The target is the transcriptional modulator of MazE/toxin, MazF, from the Patescibacteria group.

Target sequence: MFYKIILIDFAFAESNNSKLRPALTLTKPSKQFGDLIVAAITSNILRKPQPGDVRIEKDDQDFVKTGLKTSSIIRLNKLVTIHVSRVKNELGVLPQKYHMNIHKGIKAVLSLS

Starting nanobody, numbered sequentially along the chain: QVKLEESGGGSVQAGGSLRLSCAASGHIGNVGEVGWFRQVPGKEREGVARINQVFKYPWYADSVRDRFTISQDNAKNTVYLQMNSLKLEDTAIYYCTLQLVNLPGPYSYHTVWGQGTQVTVSS

The two are predicted to dock like this:
Amino acid sequence: MFYKIILIDFAFAESNNSKLRPALTLTKPSKQFGDLIVAAITSNILRKPQPGDVRIEKDDQDFVKTGLKTSSIIRLNKLVTIHVSRVKNELGVLPQKYHMNIHKGIKAVLSLS
Amino acid sequence: QVKLEESGGGSVQAGGSLRLSCAASGHIGNVGEVGWFRQVPGKEREGVARINQVFKYPWYADSVRDRFTISQDNAKNTVYLQMNSLKLEDTAIYYCTLQLVNLPGPYSYHTVWGQGTQVTVSS
């Protein structure tokens, strides 16, 4: 599976266009339309746990591979489809040790058995 | 520190073609996106074509789609814009851009701009 950690431009609706947010890619862009599905990432690690949350700790040996600044949560209950033109940078990749957690989280959020 | 040098601009009759080049030199960091913008005097700058380095997916403004092609030669740190079937409205100053990512650190980037090259299309 294709798990990149990227910076995306959420600011198209309004406000400051320089504001970027980290996200996890869940698909490659389609060749015809350039769309991909991403999951939001938040540094608010004190939020109440939700189904599909996958926590990444800064003190994990592999954390540097993510390019994230601090401990973060991948929010698999917050998926969006974006056009590839909103992808501004790649921060890093999700270490393989988390890949099964992503799979399990997606199944939980989508009520798959 | 990073310097962009455009070339290939000039004058051409409508229906003609030009190929712009943008060579990057200096210590090139982590590149997120490369592209071309243009500006008609008195109007705002507009994006023309971009290549996202994360997915190598090209984007084109509607006004140039199917006429312009962006490409790159990674070995030469060079980006190209092939402009075919040129129209009067394509007359503008064309700027090459590089988006450089600041890693690790705040989620930020900065954009390096070339000095621009004039493209003039006449009837």
């Amino acid at each position: 599976m294709f798990y990149k950690i990227i910076l995306i431009d959420f600011a198209f609706a309004e406000s400051n266009n320089s504001k970027l947010r980290p996200a996890l890619t869940l698909t490659k862009p389609s060749k015809q339309f350039g769309d991909l599905i991403v999951a939001a990432i938040t540094s608010n690690i004190l939020r109440k746990p939700q189904p599909g949350d996958v926590r990444i700790e800064k003190d994990d040996q592999d954390f540097v591979k993510t390019g994230l600044k601090t401990s973060s949560i991948i929010r698999l209950n917050k998926l969006v489809t974006i056009h590839v033109s909103r992808v501004k940078n790649e921060l890093g990749v999700l270490p393989q040790k988390y890949h099964m957690n992503i799979h399990k989280g997606i199944k939980a959020v989508l009520s798959l058995s | 520190q990073v310097k962009l040098e455009e070339s290939g601009g000039g004058s051409v009759q409508a229906g003609g073609s030009l190929r712009l080049s943008c060579a990057a030199s200096g210590h090139i960091g982590n590149v997120g996106e490369v592209g071309w913008f243009r500006q008609v005097p008195g109007k705002e700058r507009e994006g023309v074509a971009r290549i996202n380095q994360v997915f190598k997916y090209p984007w084109y403004a509607d006004s140039v789609r199917d006429r312009f092609t962006i490409s790159q030669d990674n070995a030469k740190n060079t980006v190209y814009l092939q402009m075919n079937s040129l129209k009067l409205e394509d007359t503008a100053i064309y700027y090459c851009t590089l988006q450089l990512v600041n890693l690790p650190g705040p989620y930020s980037y900065h954009t390096v701009w070339g000095q621009g090259t004039q493209v003039t299309v006449s009837s």

All structures and changes in binding described here are computer predictions, not lab measurements.

Step 1 is V54M, in the binder's CDR2, where valine rests against target V87, N89 and E90. No effect on affinity is expected, and the starting design remains the parent. Methionine keeps target V87 and E90 but trades N89 for I6, while neighbouring binder F55 loses touch with target L36. The longer chain seems to redistribute the packing without adding to it.

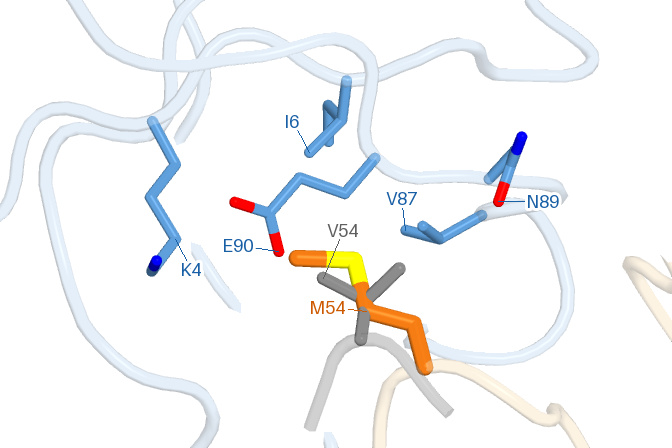
V54M, with the old side chain in gray, the new one in orange, and target I6, V87, N89 and E90 in blue. These views use one predicted model apiece and draw its polar contacts as dashes; the discussion ignores those that don't recur across predictions.

Step 2, N52R, replaces a CDR2 asparagine that hydrogen-bonds to the backbone of target V87. The N52R variant is predicted to bind less strongly and is dropped. It cannot be placed reliably on the target, so its contacts are unknown. Arginine may be too long for a spot where a short amide meets the target's main chain.

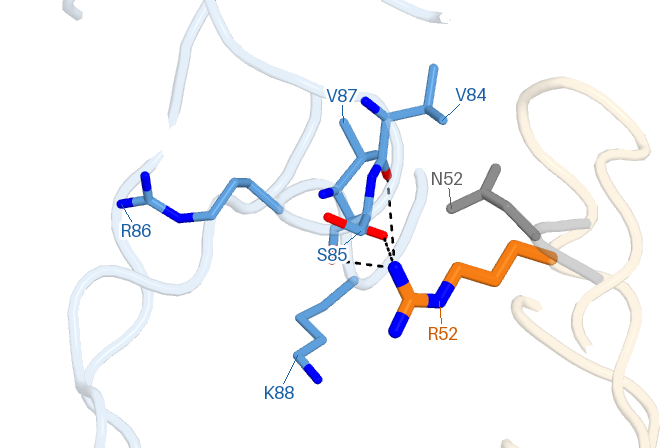
N52R beside target residues V84 to K88.

Step 3 makes the swap H110Y in CDR3, at a histidine with no lasting contact with the target. The variant is predicted to preserve affinity, and the parent stays. Tyrosine finds no regular partner either, which suggests that this side chain lies outside the interface.

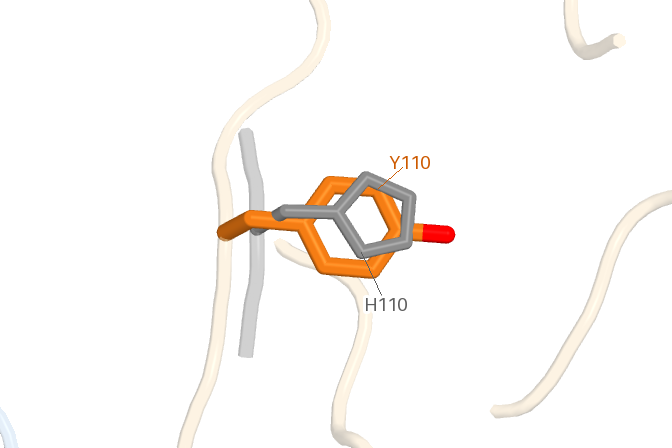
H110Y, with the old binder laid onto the new pose and no target residue close enough to draw.

Step 4 is Y107E. This CDR3 tyrosine lies against target L7, P22, K69 and L91 and hydrogen-bonds to the K69 backbone. The binder carrying Y107E matches the parent in predicted binding and is not kept. Glutamate still touches target L7, forms a salt bridge with K69 and pairs its backbone with that of L20. Binder Y109 gains a backbone hydrogen bond to target S18, while binder L103 loses target L91. The new polar contacts plausibly offset the lost hydrophobic ones.

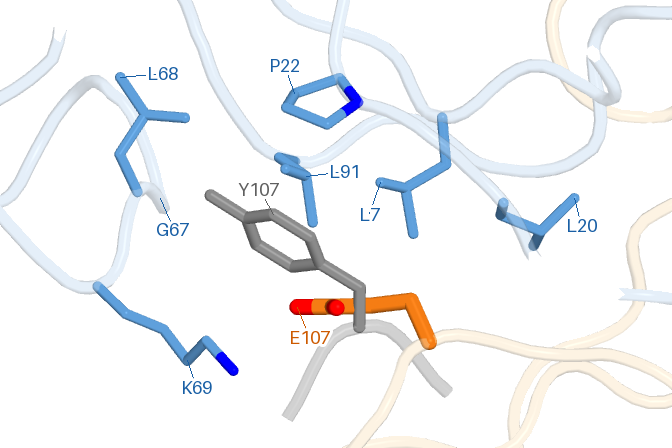
Y107E among target L7, L20, P22, K69 and L91.

Step 5, R50Y, changes a CDR2 arginine that only grazes target S85. The expected effect on affinity is nil, so arginine stays. Tyrosine makes no persistent contact with the target, and apparently little depends on the touch it gives up.

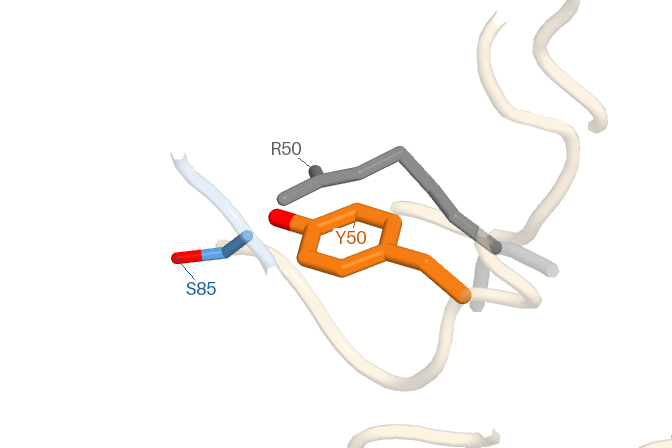
R50Y near target S85.

Step 6 is F55K, in CDR2. The phenylalanine nestles among target F2, K4, P29, L36, V84 and V87. The F55K variant is expected to bind less strongly and is discarded. No dependable bound arrangement emerges for it. The patch is mostly hydrophobic, so a charged amine is probably a poor substitute for the ring, particularly near target K4.

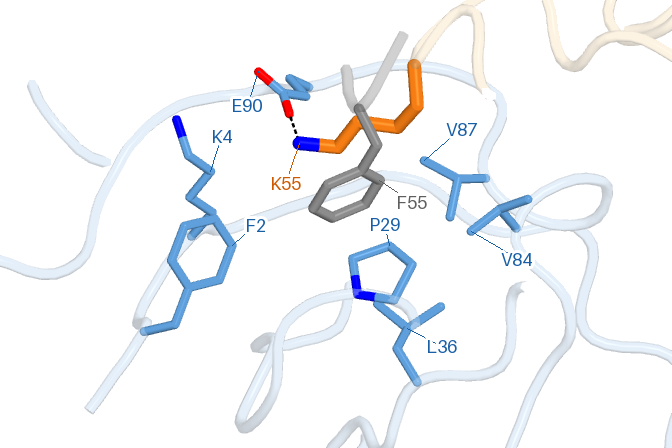
F55K with target F2, K4, P29, L36, V84 and V87.

Step 7, F55L, puts leucine in place of the same ring in the same patch. This variant is predicted to lower affinity, and F55 stays. Again the binder's position on the target is uncertain. Since leucine is also nonpolar, hydrophobicity alone seems insufficient, and the patch may need the size and flat face of an aromatic ring.

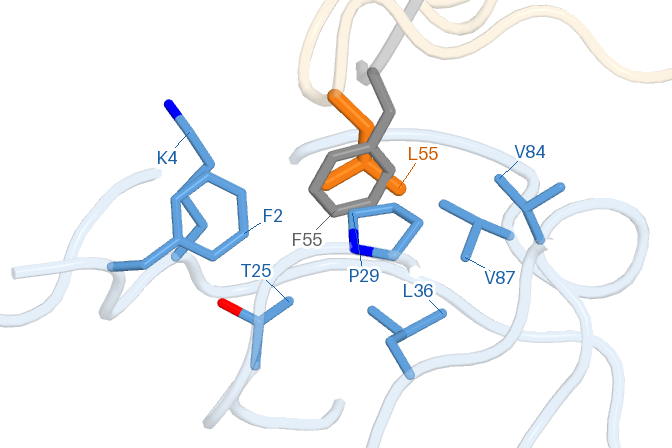
F55L with target F2, K4, T25, P29, L36, V84 and V87.

Step 8 is S108T, at a CDR3 serine that does not consistently reach the target. The binder carrying S108T outperforms the parent in predicted binding and becomes the new parent. Threonine leans on target S18. Its extra methyl group may supply that contact, and its branched shape may also favor an extended backbone between binder Y107 and Y109.

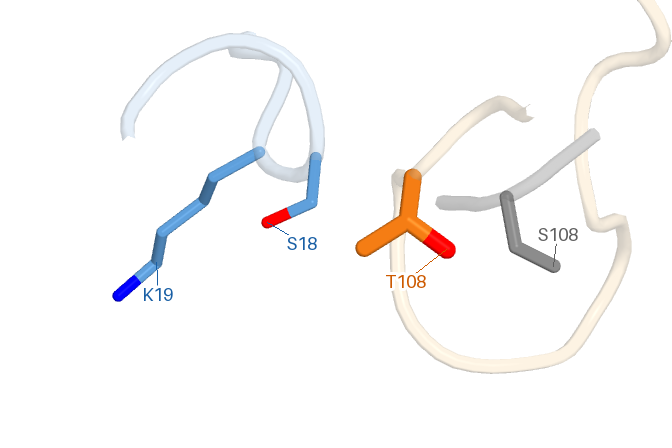
S108T next to target S18 and K19.

Step 9, Y57W, enlarges a CDR2 tyrosine that hydrogen-bonds to the backbone of target K31 and G34 and touches G34 and V84. No change in affinity is expected, and the swap is not carried forward. Tryptophan gives up the hydrogen bonds but covers target F33, G34, H83 and V84. Elsewhere, binder E33 gains a salt bridge to target K88 as binder V101 and Y109 lose contact with that lysine. The gains and losses appear to cancel.

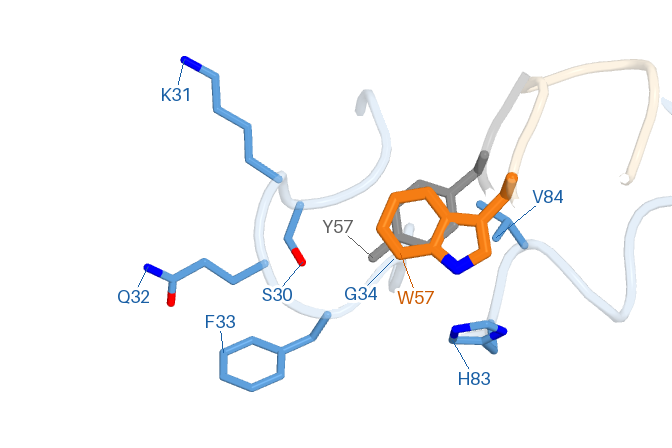
Y57W with target K31, F33, G34, H83 and V84.

Step 10 is Y109M, in CDR3, where tyrosine hydrogen-bonds to target D9 and lies against L20 and K88. The Y109M variant is predicted to bind about as strongly as the parent, which stays. Methionine loses the hydrogen bond but contacts target D9, L20 and K88, and binder Y57 picks up target P29. A long, uncharged side chain seems able to fill much of the ring's space.

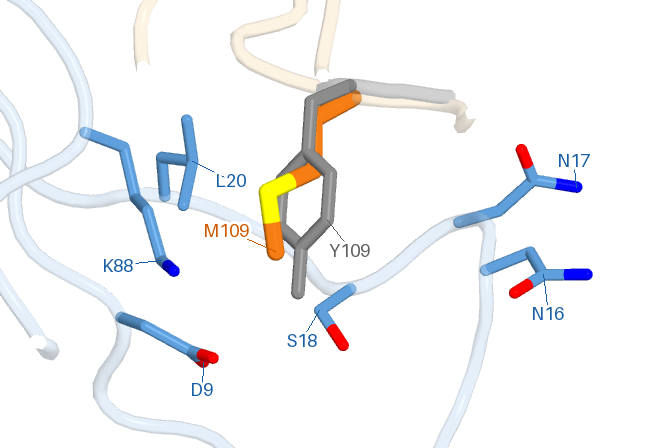
Y109M with target D9, S18, L20 and K88.

Step 11, V54H, returns to the CDR2 valine that sits on target V87, N89 and E90. The variant is predicted to lower affinity sharply and is dropped. There is no trustworthy complex from which to read its contacts. Because methionine is tolerated here, size alone is an unlikely cause, and the rigid, polar ring may fail to fit where a flexible nonpolar chain can adapt.

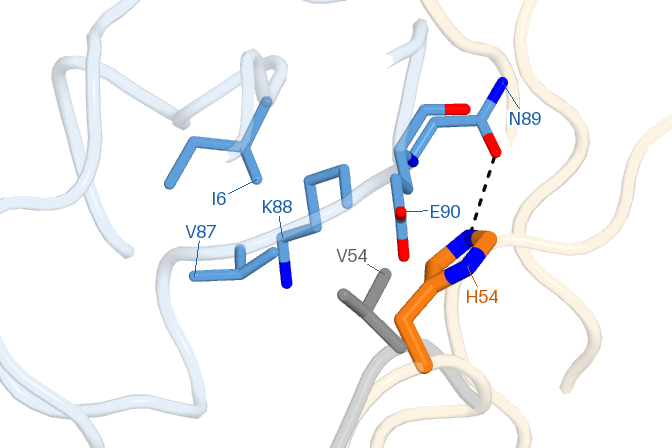
V54H near target I6, V87, N89 and E90.

Step 12 is P104V, at a CDR3 proline that has no regular partner on the target. The binder carrying P104V far outperforms the parent in predicted binding and takes its place. Valine itself only brushes target K69, but the backbone of neighbouring binder L103 now hydrogen-bonds to that lysine. Proline restricts the main chain, so its removal probably lets the loop settle into a more suitable shape.

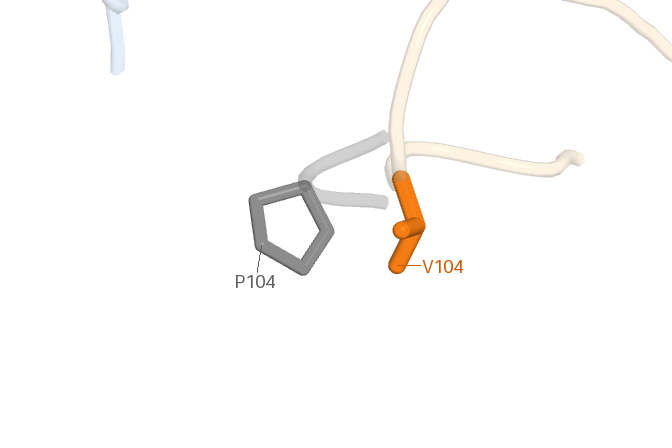
P104V, with no target residue close enough to draw.

Step 13, P106E, replaces a nearby CDR3 proline that is in faint contact with target K69. No effect on affinity is expected, and the proline is retained. Glutamate lies along target K19 and forms a salt bridge with it. A charge pair at the edge of an interface may gain little over the interactions both partners already have with water.

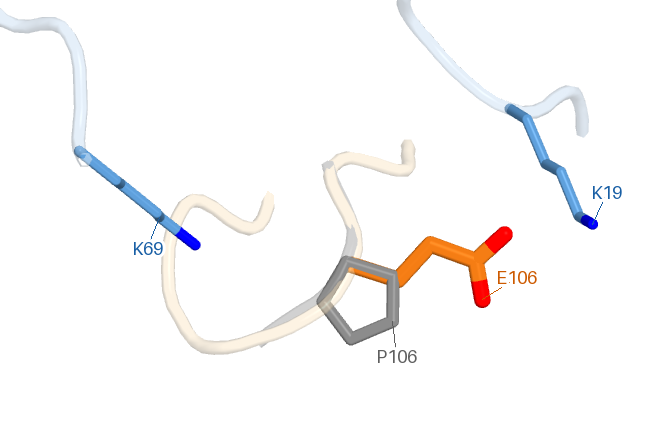
P106E with target K19 and K69.

Step 14 is Q99E. This CDR3 glutamine touches target K88 and hydrogen-bonds to it. The Q99E variant is predicted to bind more strongly and becomes the parent. Glutamate stays against target K88 and turns the hydrogen bond into a salt bridge, while binder E33 comes into contact with target S85. The likely benefit is a complementary charge added with almost no change of shape, at a position already set against the lysine.

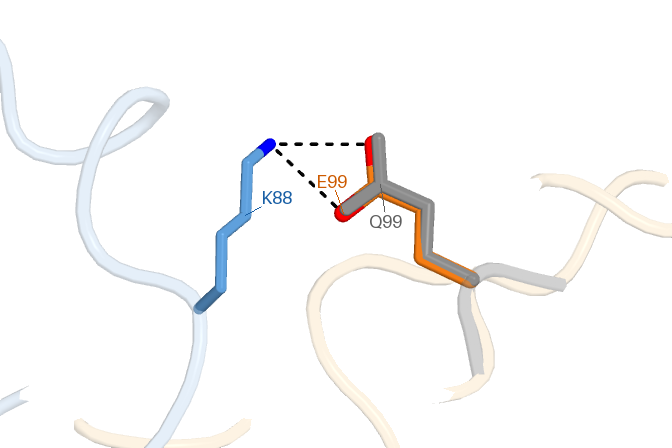
Q99E beside target K88.

Step 15 is Y109S. In the current parent, this CDR3 tyrosine contacts target D9, S18, L20 and K88, hydrogen-bonds to D9 and pairs its backbone with that of S18. The variant is predicted to lower affinity greatly and is discarded. Serine keeps only the backbone bond, and binder E33 loses target S85. Given that methionine is tolerated in an earlier parent, the missing bulk probably matters more than the missing bond to target D9.

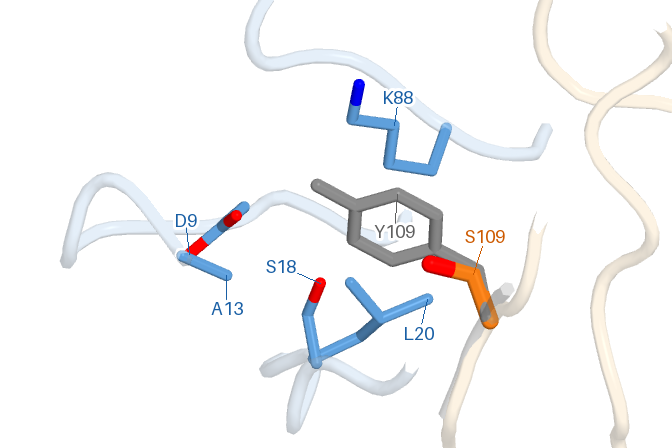
Y109S with target D9, A13, S18, L20 and K88.

Step 16 repeats P106E, now in the parent that includes Q99E, where the proline still just skims target K69. The binder carrying this swap matches the parent in predicted binding and is not kept. The salt bridge to target K19 forms again, supporting the idea that this pairing brings little net gain.

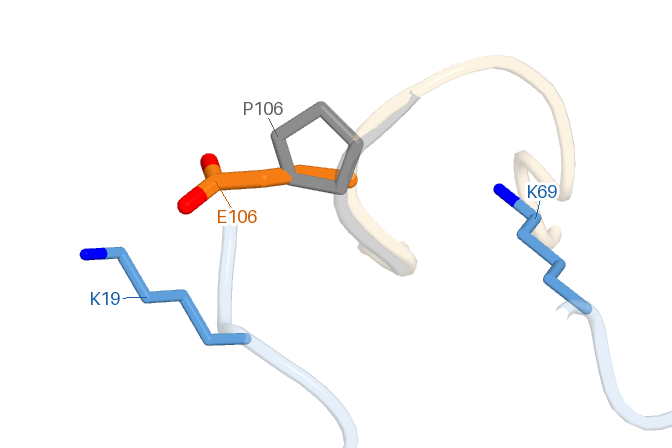
P106E near target K19 and K69.

Step 17, Y109K, puts lysine in place of the CDR3 tyrosine that spans target D9, S18, L20 and K88. The predicted effect on affinity is detrimental, so tyrosine stays. Lysine reaches target D9, L20 and K88 and forms a salt bridge with D9, but the contacts with S18 disappear, including the backbone bond. Its long chain may explain why it fares less badly than serine. Unlike methionine, however, it brings a positive charge close to target K88, which may outweigh the salt bridge.

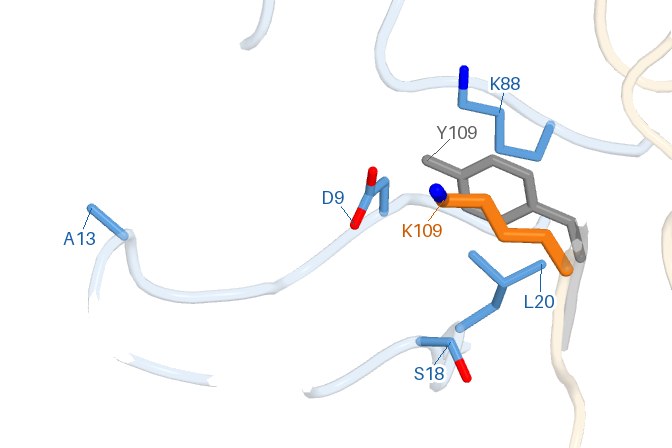
Y109K among target D9, S18, L20 and K88.

Step 18 is V104E, at the CDR3 valine that lightly brushes target K69. The V104E variant is expected to bind about as strongly as the parent, and valine is kept. Glutamate makes the same marginal contact, with no salt bridge. That such different side chains do equally well suggests the earlier gain here comes from losing proline.

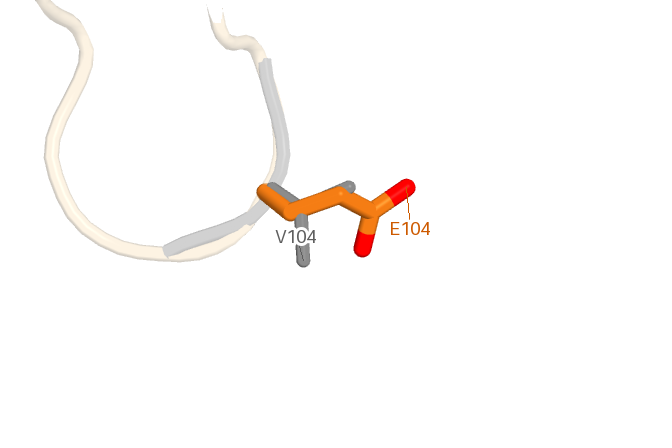
V104E, with no target residue near enough to be drawn.

The best design overall is Q99E/P104V/S108T. It has a confidently modelled interface and is predicted to bind far better than the starting nanobody.

Final sequence: QVKLEESGGGSVQAGGSLRLSCAASGHIGNVGEVGWFRQVPGKEREGVARINQVFKYPWYADSVRDRFTISQDNAKNTVYLQMNSLKLEDTAIYYCTLELVNLVGPYTYHTVWGQGTQVTVSS

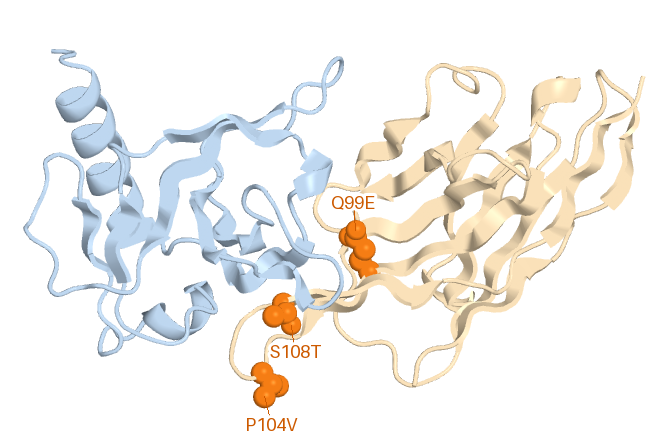
The whole final complex, with the target in pale blue, the binder in pale orange and the side chains of Q99E/P104V/S108T as orange spheres.

The predictions favor a binder that holds this target with both CDR2 and CDR3. In CDR2, they favor the aromatic F55 in the hydrophobic patch around target P29, L36, V84 and V87, and the short amide of N52 against the target backbone. Binder position 54 suits a nonpolar valine or methionine, and position 57 accepts either tyrosine or tryptophan.

In CDR3, they favor glutamate at 99 to pair with target K88, threonine at 108 against target S18, and a large uncharged side chain at 109 beside target D9, L20 and K88. Position 104 does better with valine or glutamate than with proline, apparently so that the loop's backbone can bond to target K69. Position 107 can engage target L7 and K69 with either tyrosine or glutamate.

The binder swaps that the predictions disfavor are N52R, F55K, F55L and Y109K, and above all V54H and Y109S. Tyrosine at binder position 50 or 110 brings no expected gain, and neither does an added salt bridge to target K19.